# Nanobody variants against an acylphosphatase

Target, an acylphosphatase from the PVC group: MKGHSKQHIRCIFHGRVQGVGFRYTTLHVAGRYDVAGHVRNMPDGTVELVAEGAPGEIEKFIAEVEKRMERYISHKTVERSNQIAGLEGFDIAF

Starting nanobody, numbered sequentially along the chain: EVQLQASGGGFVQPGGSLRLSCAASGATFGIIEEGWFRQAPGKEREFVSAIIRIPGERHYYADSVKGRFTISRDNSKNTVYLQMNSLRAEDTATYYCAWGGDFGAYNDYDYWGQGTQVTVSS

The two are predicted to dock like this:
Amino acid sequence: MKGHSKQHIRCIFHGRVQGVGFRYTTLHVAGRYDVAGHVRNMPDGTVELVAEGAPGEIEKFIAEVEKRMERYISHKTVERSNQIAGLEGFDIAF
Amino acid sequence: EVQLQASGGGFVQPGGSLRLSCAASGATFGIIEEGWFRQAPGKEREFVSAIIRIPGERHYYADSVKGRFTISRDNSKNTVYLQMNSLRAEDTATYYCAWGGDFGAYNDYDYWGQGTQVTVSS
């Protein structure tokens, strides 16, 4: 797979997603892909995942996170954009 | 069960420094996230700083304190510190330490200290 234009994606995961190791799992998985962004616990009990990178990298990254956390996720909402913020690195945000 | 003791607060002039300590006792096995929060009268509790130890130690700061506050940990004493420099009136608050793994929810860690008062006043 060769490079593609970058995409910016924002996922909100719903379910019993806080207090189950979601942030740590996501950070670990992010290290295996060429993606930048963050994962954050939200005040409403959801988890926000923001990623920038090649669409194929983002797709693989999110799919692996979903697979590992599938028992806790009821659904996700996804916003995609070509407006790149220029994020660098992947980390937990507060 | 873990018990946290926060200390080191006090009265200080603007521009001054304080060092907060949060000492843990009890069974701390499995705790990998330690943080500081603060609450001023009439305001919501807010994030200040955290250490997360997931292969490698990572330090996090709220934008309002970056460059002025430094978080550190002494593993031999099970103690986390918050070095607060260049203090301002808006830093006046009760400071709480909180410890836990990623099993905590938003702003709701497994263990909380009682808090220590920091007052910055001219």
């Amino acid at each position: 797979m060769k490079g593609h234009s970058k995409q910016h994606i924002r996922c909100i995961f719903h379910g019993r997603v806080q207090g189950v190791g979601f942030r740590y799992t996501t950070l670990h998985v992010a290290g295996r892909y060429d993606v930048a962004g963050h994962v954050r616990n939200m005040p409403d009990g959801t988890v926000e995942l923001v990623a920038e990178g090649a669409p194929g990298e983002i797709e693989k990254f999110i799919a692996e996170v979903e697979k590992r956390m599938e028992r806790y996720i009821s659904h996700k909402t996804v916003e995609r954009s070509n407006q790149i913020a220029g994020l660098e690195g992947f980390d937990i945000a507060f | 069960e873990v018990q946290l003791q926060a200390s080191g607060g006090g009265f200080v002039q603007p521009g001054g420094s304080l060092r907060l300590s949060c000492a843990a006792s009890g069974a701390t096995f499995g705790i990998i996230e330690e943080g500081w929060f603060r609450q001023a009268p009439g305001k919501e509790r807010e994030f200040v700083s955290a250490i997360i130890r997931i292969p490698g130690e990572r330090h996090y700061y709220a934008d309002s304190v970056k460059g002025r506050f430094t978080i550190s940990r002494d593993n031999s004493k099970n103690t986390v510190y918050l070095q607060m420099n260049s203090l301002r009136a808006e830093d006046t608050a009760t400071y709480y330490c909180a410890w836990g793994g990623d099993f905590g929810a938003y702003n709701d860690y497994d263990y909380w200290g009682q808090g220590t008062q920091v007052t910055v006043s001219s």

All structures here are modelled, and every effect on binding is a prediction drawn from them.

## 1. I54F and A105G

The starting nanobody is the first baseline. Its CDR2 residue I54 grazes target Y24, and A105 in CDR3 brushes target Q18 and N41. The calculation favors the variant, which becomes the baseline.

F54 packs against target Y24, while G105 only skims target G19. Binder P55 gains target H28 and binder D102 hydrogen-bonds to target N41, though binder A50 leaves target F94. The broad phenyl ring probably covers the tyrosine better than isoleucine, but either swap could contribute.

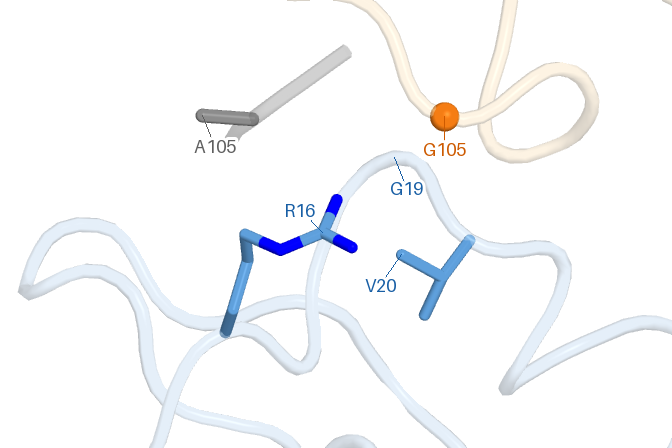
A105G near target R16, G19 and V20, with the old side chain gray, the new one orange and target residues blue. Here and below, any dashes link polar atoms that lie close in one sampled model; the discussion ignores those that don't recur across predictions.

## 2. F103Y, G104K and Y109Q

All three sit in CDR3 by target G19: F103 and G104 touch it lightly, and Y109 packs against it. Predicted affinity is much lower, and the model cannot place the variant reliably. A long, charged lysine may not fit where glycine sat, although the other swaps could share the blame.

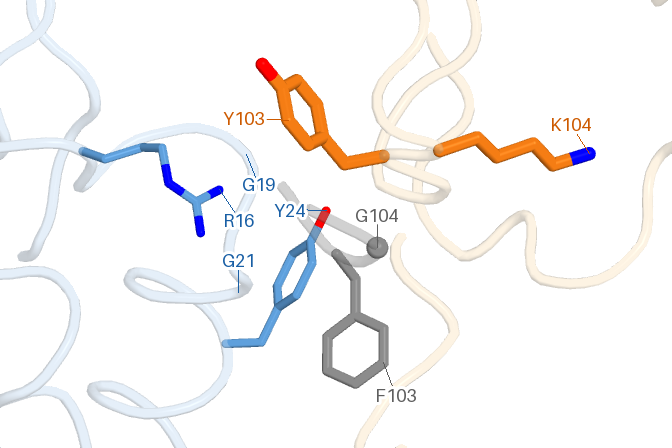
F103Y and G104K with target R16, G19, G21 and Y24.

## 3. R58T and G105R

R58 in CDR2 lies against target L27 and forms a salt bridge with target D91; G105 skims target G19. The result is a large predicted loss, with no dependable pose. Threonine has neither the reach nor the charge for that bridge, and arginine may crowd the CDR3 loop.

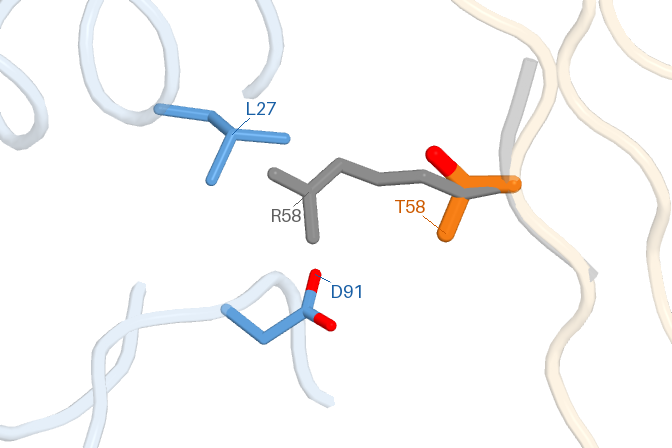
R58T beside target L27 and D91.

## 4. I32Q and D102V

I32 in CDR1 packs on target Y24. D102 in CDR3 pairs with target R23, packs against R23 and Y24, and hydrogen-bonds to the target's G19, Y24 and N41. This variant is strongly disfavored by the calculation, and its placement is uncertain. Glutamine makes a greasy contact polar while valine removes a polar network, and losing both together may be too much.

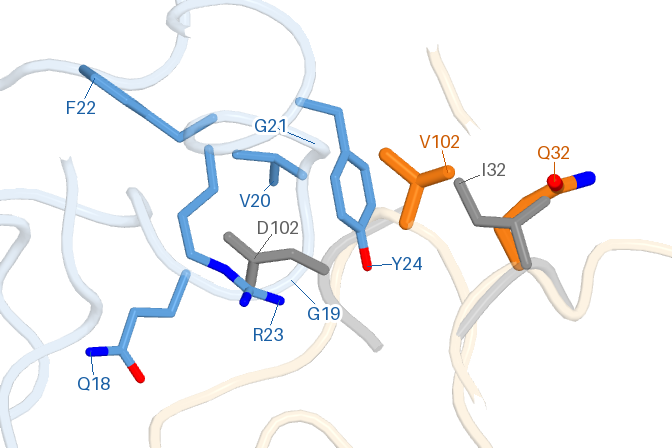
D102V and I32Q along target residues Q18 to Y24.

## 5. G101N and D102G

G101 in CDR3 grazes target Y24, next to D102 and its bonds to target G19, R23, Y24 and N41. The predicted effect is negative.

N101 finds no lasting partner, but G102 makes backbone hydrogen bonds with target V20 and G21. Binder D108 takes over the bonds to target G19 and R23, and binder F103 packs on target V20. The loop appears to compensate, though only partly.

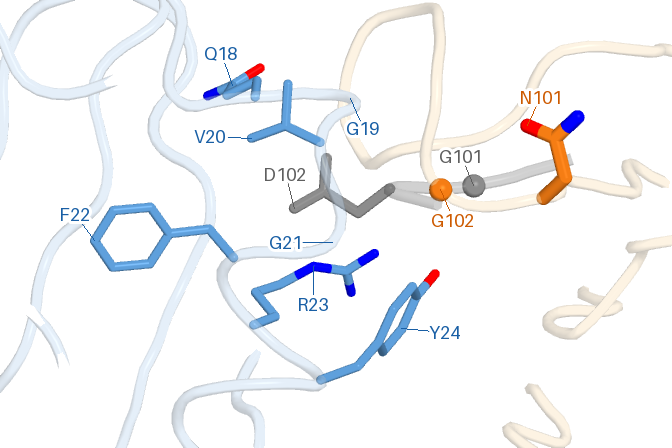
D102G and G101N along target residues Q18 to Y24.

## 6. Y106R and Y109I

In the baseline's CDR3, Y106 has no steady partner and Y109 rests on target G19. Predicted affinity is higher, so both swaps carry forward.

R106 packs on target G45 and hydrogen-bonds through its backbone to target Q18, while I109 makes no lasting contact. Binder F103 gains a backbone bond to target N41 and packing on F94, and binder D102 loses its bond to target Y24. Since the new bonds use the backbone, the benefit may lie in loop placement more than in charge.

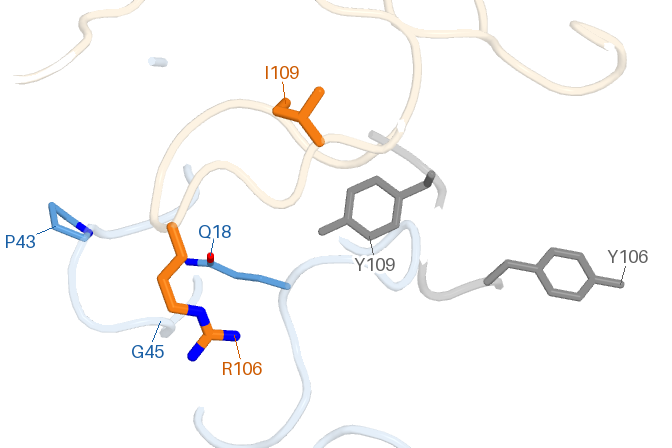
Y106R and Y109I with target Q18, P43 and G45.

## 7. E33W and D108S

E33 in CDR1 forms a salt bridge with target R23, and both hydrogen-bonds to and packs on target Y24. D108 in CDR3 has no regular contact. A steep predicted loss follows, and no reliable complex emerges. The tryptophan is the likelier cause, since it puts a bulky, neutral ring where a carboxylate served two partners.

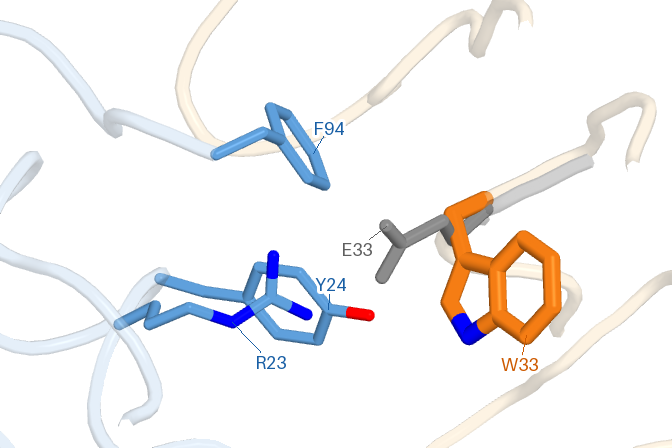
E33W with target R23, Y24 and F94.

## 8. I32Y, D102L and R106D

Binder I32 packs on target Y24, D102 bonds to target G19, R23 and N41, and R106 meets target Q18 and G45. The calculation heavily disfavors the combination and gives no trustworthy pose. Added bulk, lost polar bonds and a reversed charge arrive together, so their effects cannot be separated.

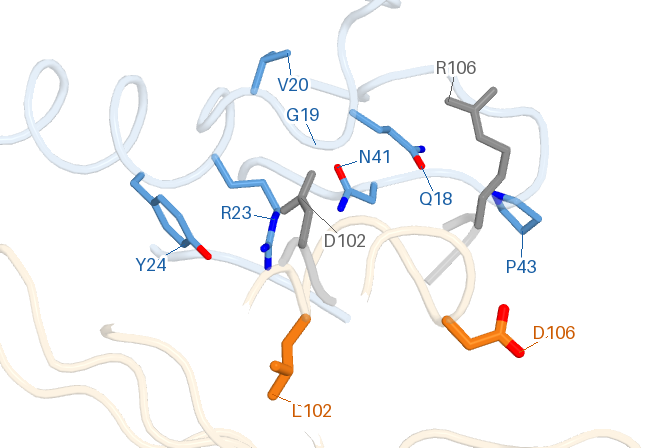
D102L and R106D with target residues including Q18, G19, R23 and N41.

## 9. I32S and G104L

Binder I32 rests on target Y24, and G104 lightly touches target N41. Predicted affinity is far lower, with the nanobody's position unresolved. Serine offers the ring little surface, and leucine may deny CDR3 a bend that only glycine makes easily.

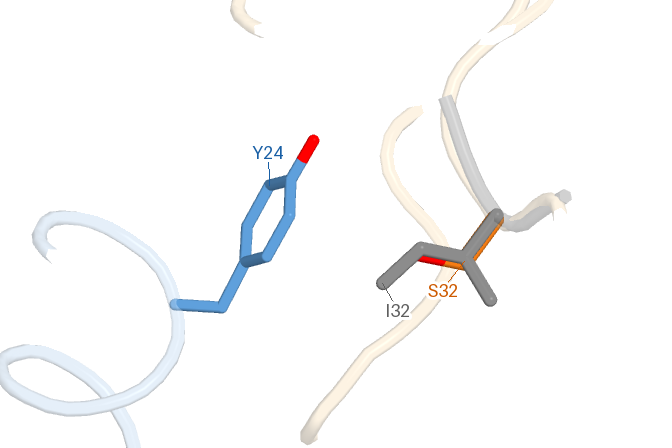
I32S beside target Y24.

## 10. D102K and G104V

Binder D102 bonds to target G19, R23 and N41, and G104 brushes N41. The predicted effect is strongly negative, and the model settles on no convincing arrangement. Lysine cannot pair with target R23, but this is also another large predicted loss involving G104, whose flexibility may matter more than its faint contact suggests.

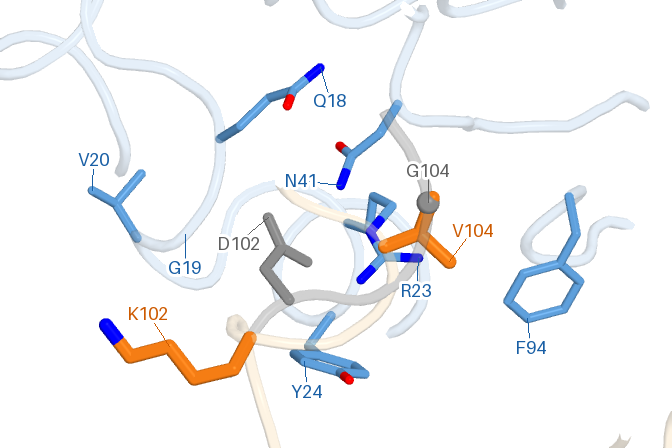
D102K and G104V with target residues including G19, R23, N41 and F94.

## 11. I32L and D108A

Binder I32 packs against target Y24, whereas D108 has no steady partner. The calculation shows a large predicted loss.

L32 only grazes target Y24, and A108 stays unengaged. Binder I52 gains target F94, but binder P55 loses target L27 and H28. Moving the side chain's branch point may unsettle packing along the target helix, though D108A could also act through loop shape.

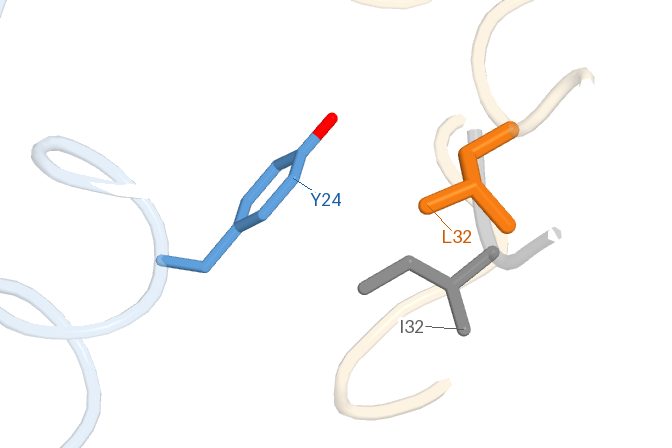
I32L beside target Y24.

## 12. P55L, D102R and I109Y

P55 in CDR2 packs on target L27 and H28, D102 bonds to target G19, R23 and N41, and I109 has no lasting contact. The variant is a predicted gain and becomes the baseline.

The pose shifts. L55 keeps both helix contacts, R102 has no steady partner, and the restored Y109 brushes target F94. Binder A50 and I52 now pack on target F94, and binder F54 reaches target L27. Binder F103 gives up target N41 and F94, and R106 loses its bond to target Q18. Broader hydrophobic packing by CDR2 plausibly outweighs the lost bonds, though no swap can be credited alone.

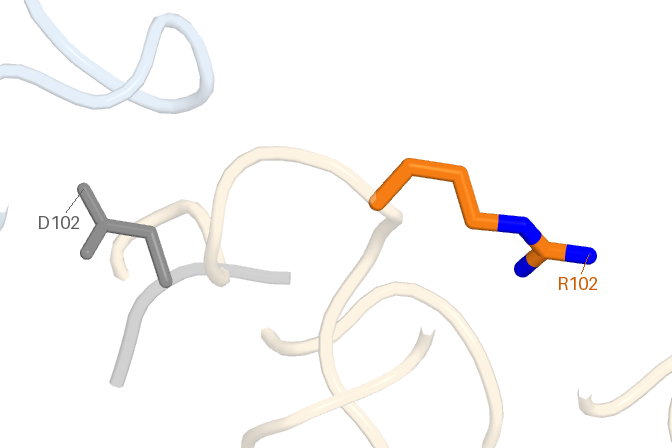
D102R, with no target residue close enough to be drawn.

## 13. R102D and F103L

Binder R102 has no regular contact, while F103 packs on target V20 and shares a backbone hydrogen bond with target G21. Predicted affinity is essentially unchanged, and the baseline stays.

The pose moves again. D102 recovers target G19 and R23, but L103 only skims G19. Binder G105 loses its backbone bonds to target R23 and N41, and R106 leaves target Q18. CDR3 seems to trade one set of contacts for a comparable one.

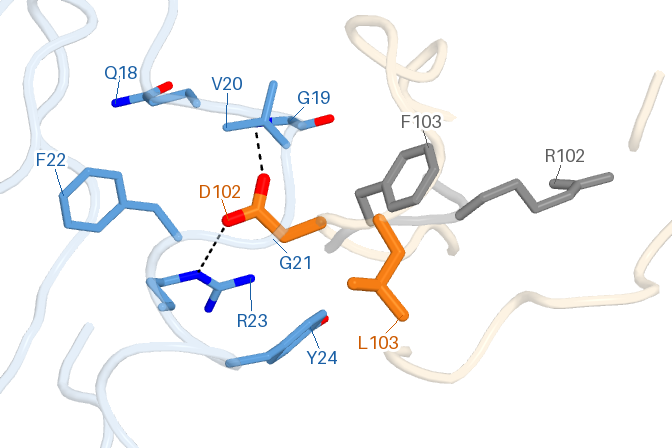
R102D and F103L along target residues Q18 to Y24.

## 14. I52M, F54S and F103Q

In CDR2, I52 packs on target Y24, I92 and F94, and F54 covers target Y24, L27 and H28. Binder F103 meets target V20 and G21. These swaps are sharply disfavored by the calculation, leaving no credible pose. Exchanging two rings for polar side chains probably strips away much of the hydrophobic contact, and methionine may fit differently from isoleucine.

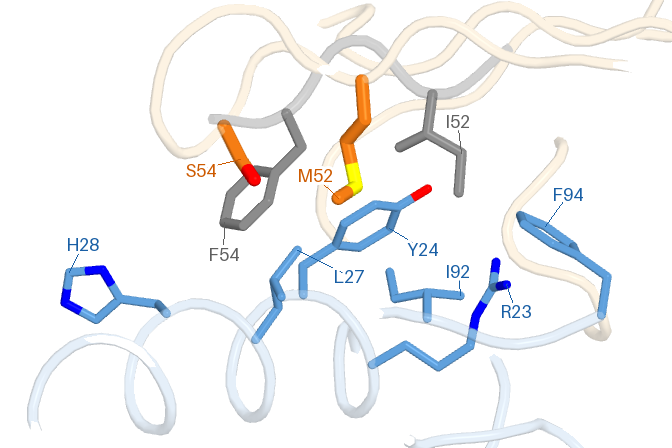
I52M and F54S with target residues including Y24, L27, H28, I92 and F94.

## 15. F29S and I32L

In CDR1, F29 has no steady target contact and I32 packs on target Y24. Predicted affinity is lower.

S29 remains unengaged and L32 still packs on target Y24. However, binder F103 loses target V20, and G105 loses its bonds to target R23 and N41. The local contacts do not explain this; CDR1 may help position CDR3.

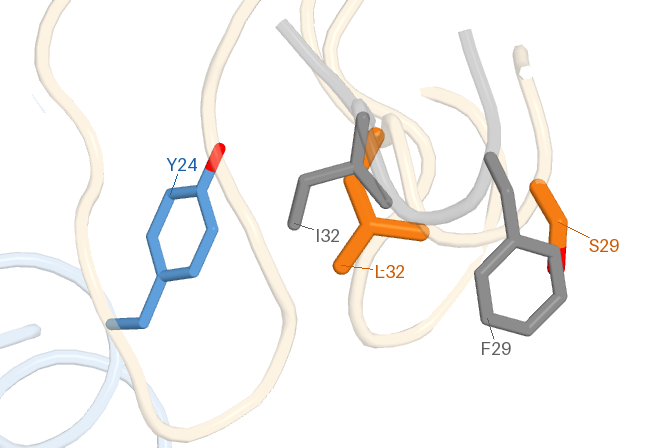
I32L and F29S, with target Y24.

## 16. I32L and F103L

Binder I32 lies on target Y24, and F103 engages target V20 and G21. Here the predicted loss is large.

L32 retains target Y24, but L103 has no lasting contact. Binder G105 loses target R23 and N41, and R106 loses target Q18, while binder D108 gains a bond to target N41. F103L was tolerated alongside R102D, so the missing aspartate, the added I32L or both may make the difference.

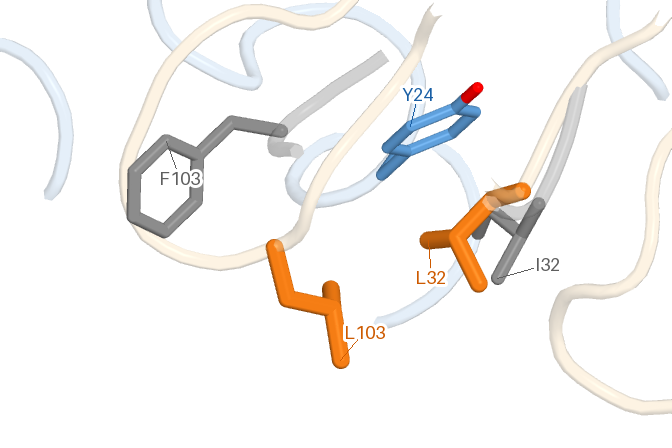
F103L and I32L, with target Y24.

## 17. R58G and F103W

Binder R58 packs on target L27 and pairs with D91; F103 contacts target V20 and G21. The calculation strongly disfavors this pair.

G58 loses both partners, and W103 packs on target V20 and G21 without the backbone bond. Binder Y60 leaves target I92, and G105 loses its bonds to target R23 and N41. Binder R102 gains target Y24 and D108 pairs with target R23, apparently too little to offset losses in both loops.

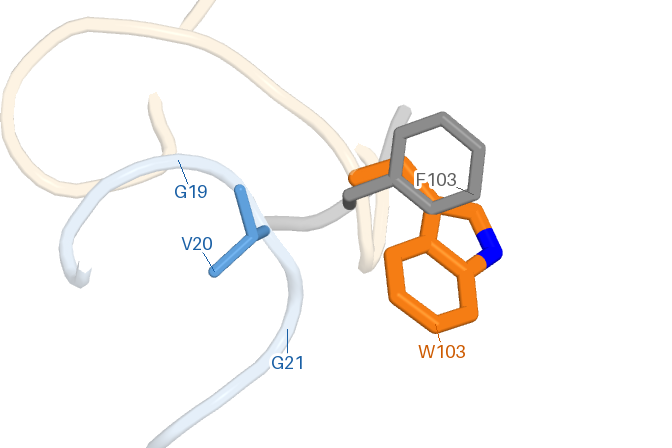
F103W with target G19, V20 and G21.

## 18. R58L and F103Y

Binder R58 spans target L27 and D91, while F103 packs on target V20 and bonds to G21. Predicted affinity comes out much lower.

L58 merely brushes target L27, and Y103 keeps target V20 but not the G21 bond. Binder I52 loses target I92 and F94, and L55 loses target L27. The salt bridge may hold CDR2 in place for its packing, although F103Y could contribute too.

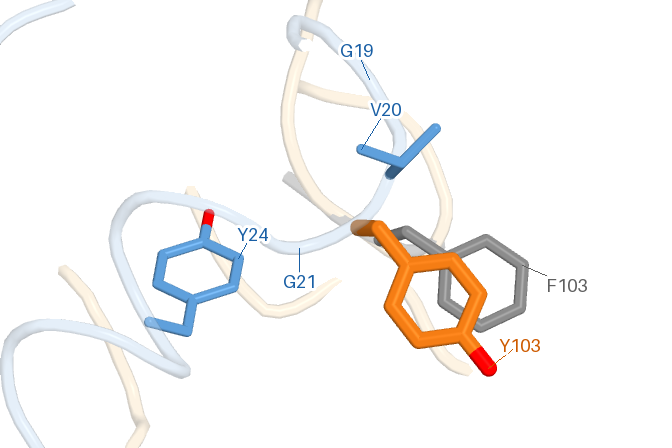
F103Y with target G19, V20, G21 and Y24.

## 19. E33Q and F54H

Binder E33 pairs with target R23 and hydrogen-bonds to Y24; F54 covers target Y24, L27 and H28. The predicted effect is severely negative, and no well-defined pose remains. Both swaps roughly preserve shape, so the lost charge, the more polar ring or both are the likely cause.

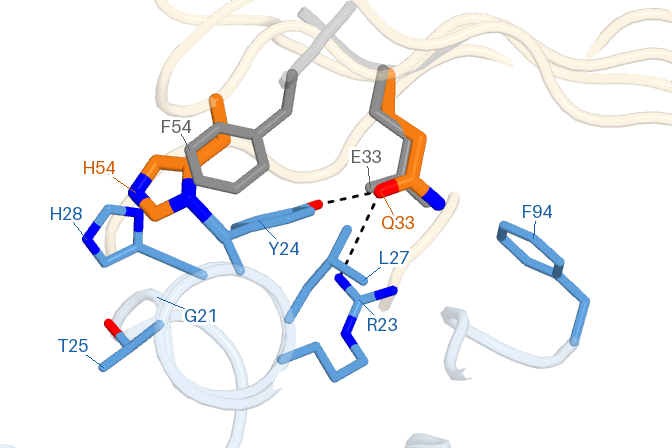
F54H and E33Q with target residues including R23, Y24, L27 and H28.

## What this target wants

The best design is variant 12, carrying I54F, P55L, D102R, A105G and Y106R. Its modelled interface is confident, and its predicted affinity is far higher than the starting nanobody's.

Final sequence: EVQLQASGGGFVQPGGSLRLSCAASGATFGIIEEGWFRQAPGKEREFVSAIIRFLGERHYYADSVKGRFTISRDNSKNTVYLQMNSLRAEDTATYYCAWGGRFGGRNDYDYWGQGTQVTVSS

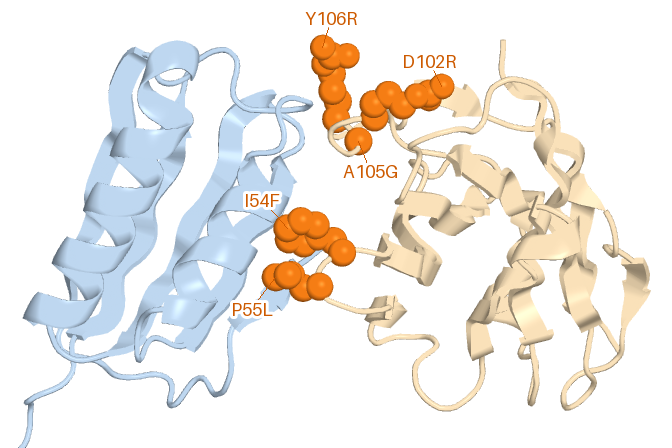
The final complex, with the target pale blue, the binder pale orange and side chains that differ from the start as orange spheres.

The predictions favor hydrophobic cover for target Y24, L27 and H28, supplied by binder I32, I52, F54 and L55. Binder I52 also joins F47, A50 and Y60 around target F94, though those three were never varied. Two charge pairs flank this packing: binder E33 with target R23, and binder R58 with target D91.

In CDR3, the predictions favor backbone bonds from F103, G105 and N107 to target G21, R23, N41 and Q18, with F103 packing on target V20 and R106 on Q18. Glycine appears to suit binder positions 104 and 105. Position 102 can be arginine or aspartate, depending on its neighbors and the pose.

The calculations argue against removing either charge pair, making position 54 polar, adding a side chain at 104, or replacing I32, even with leucine. Every variant combined swaps, so these preferences are inferred from recurring patterns.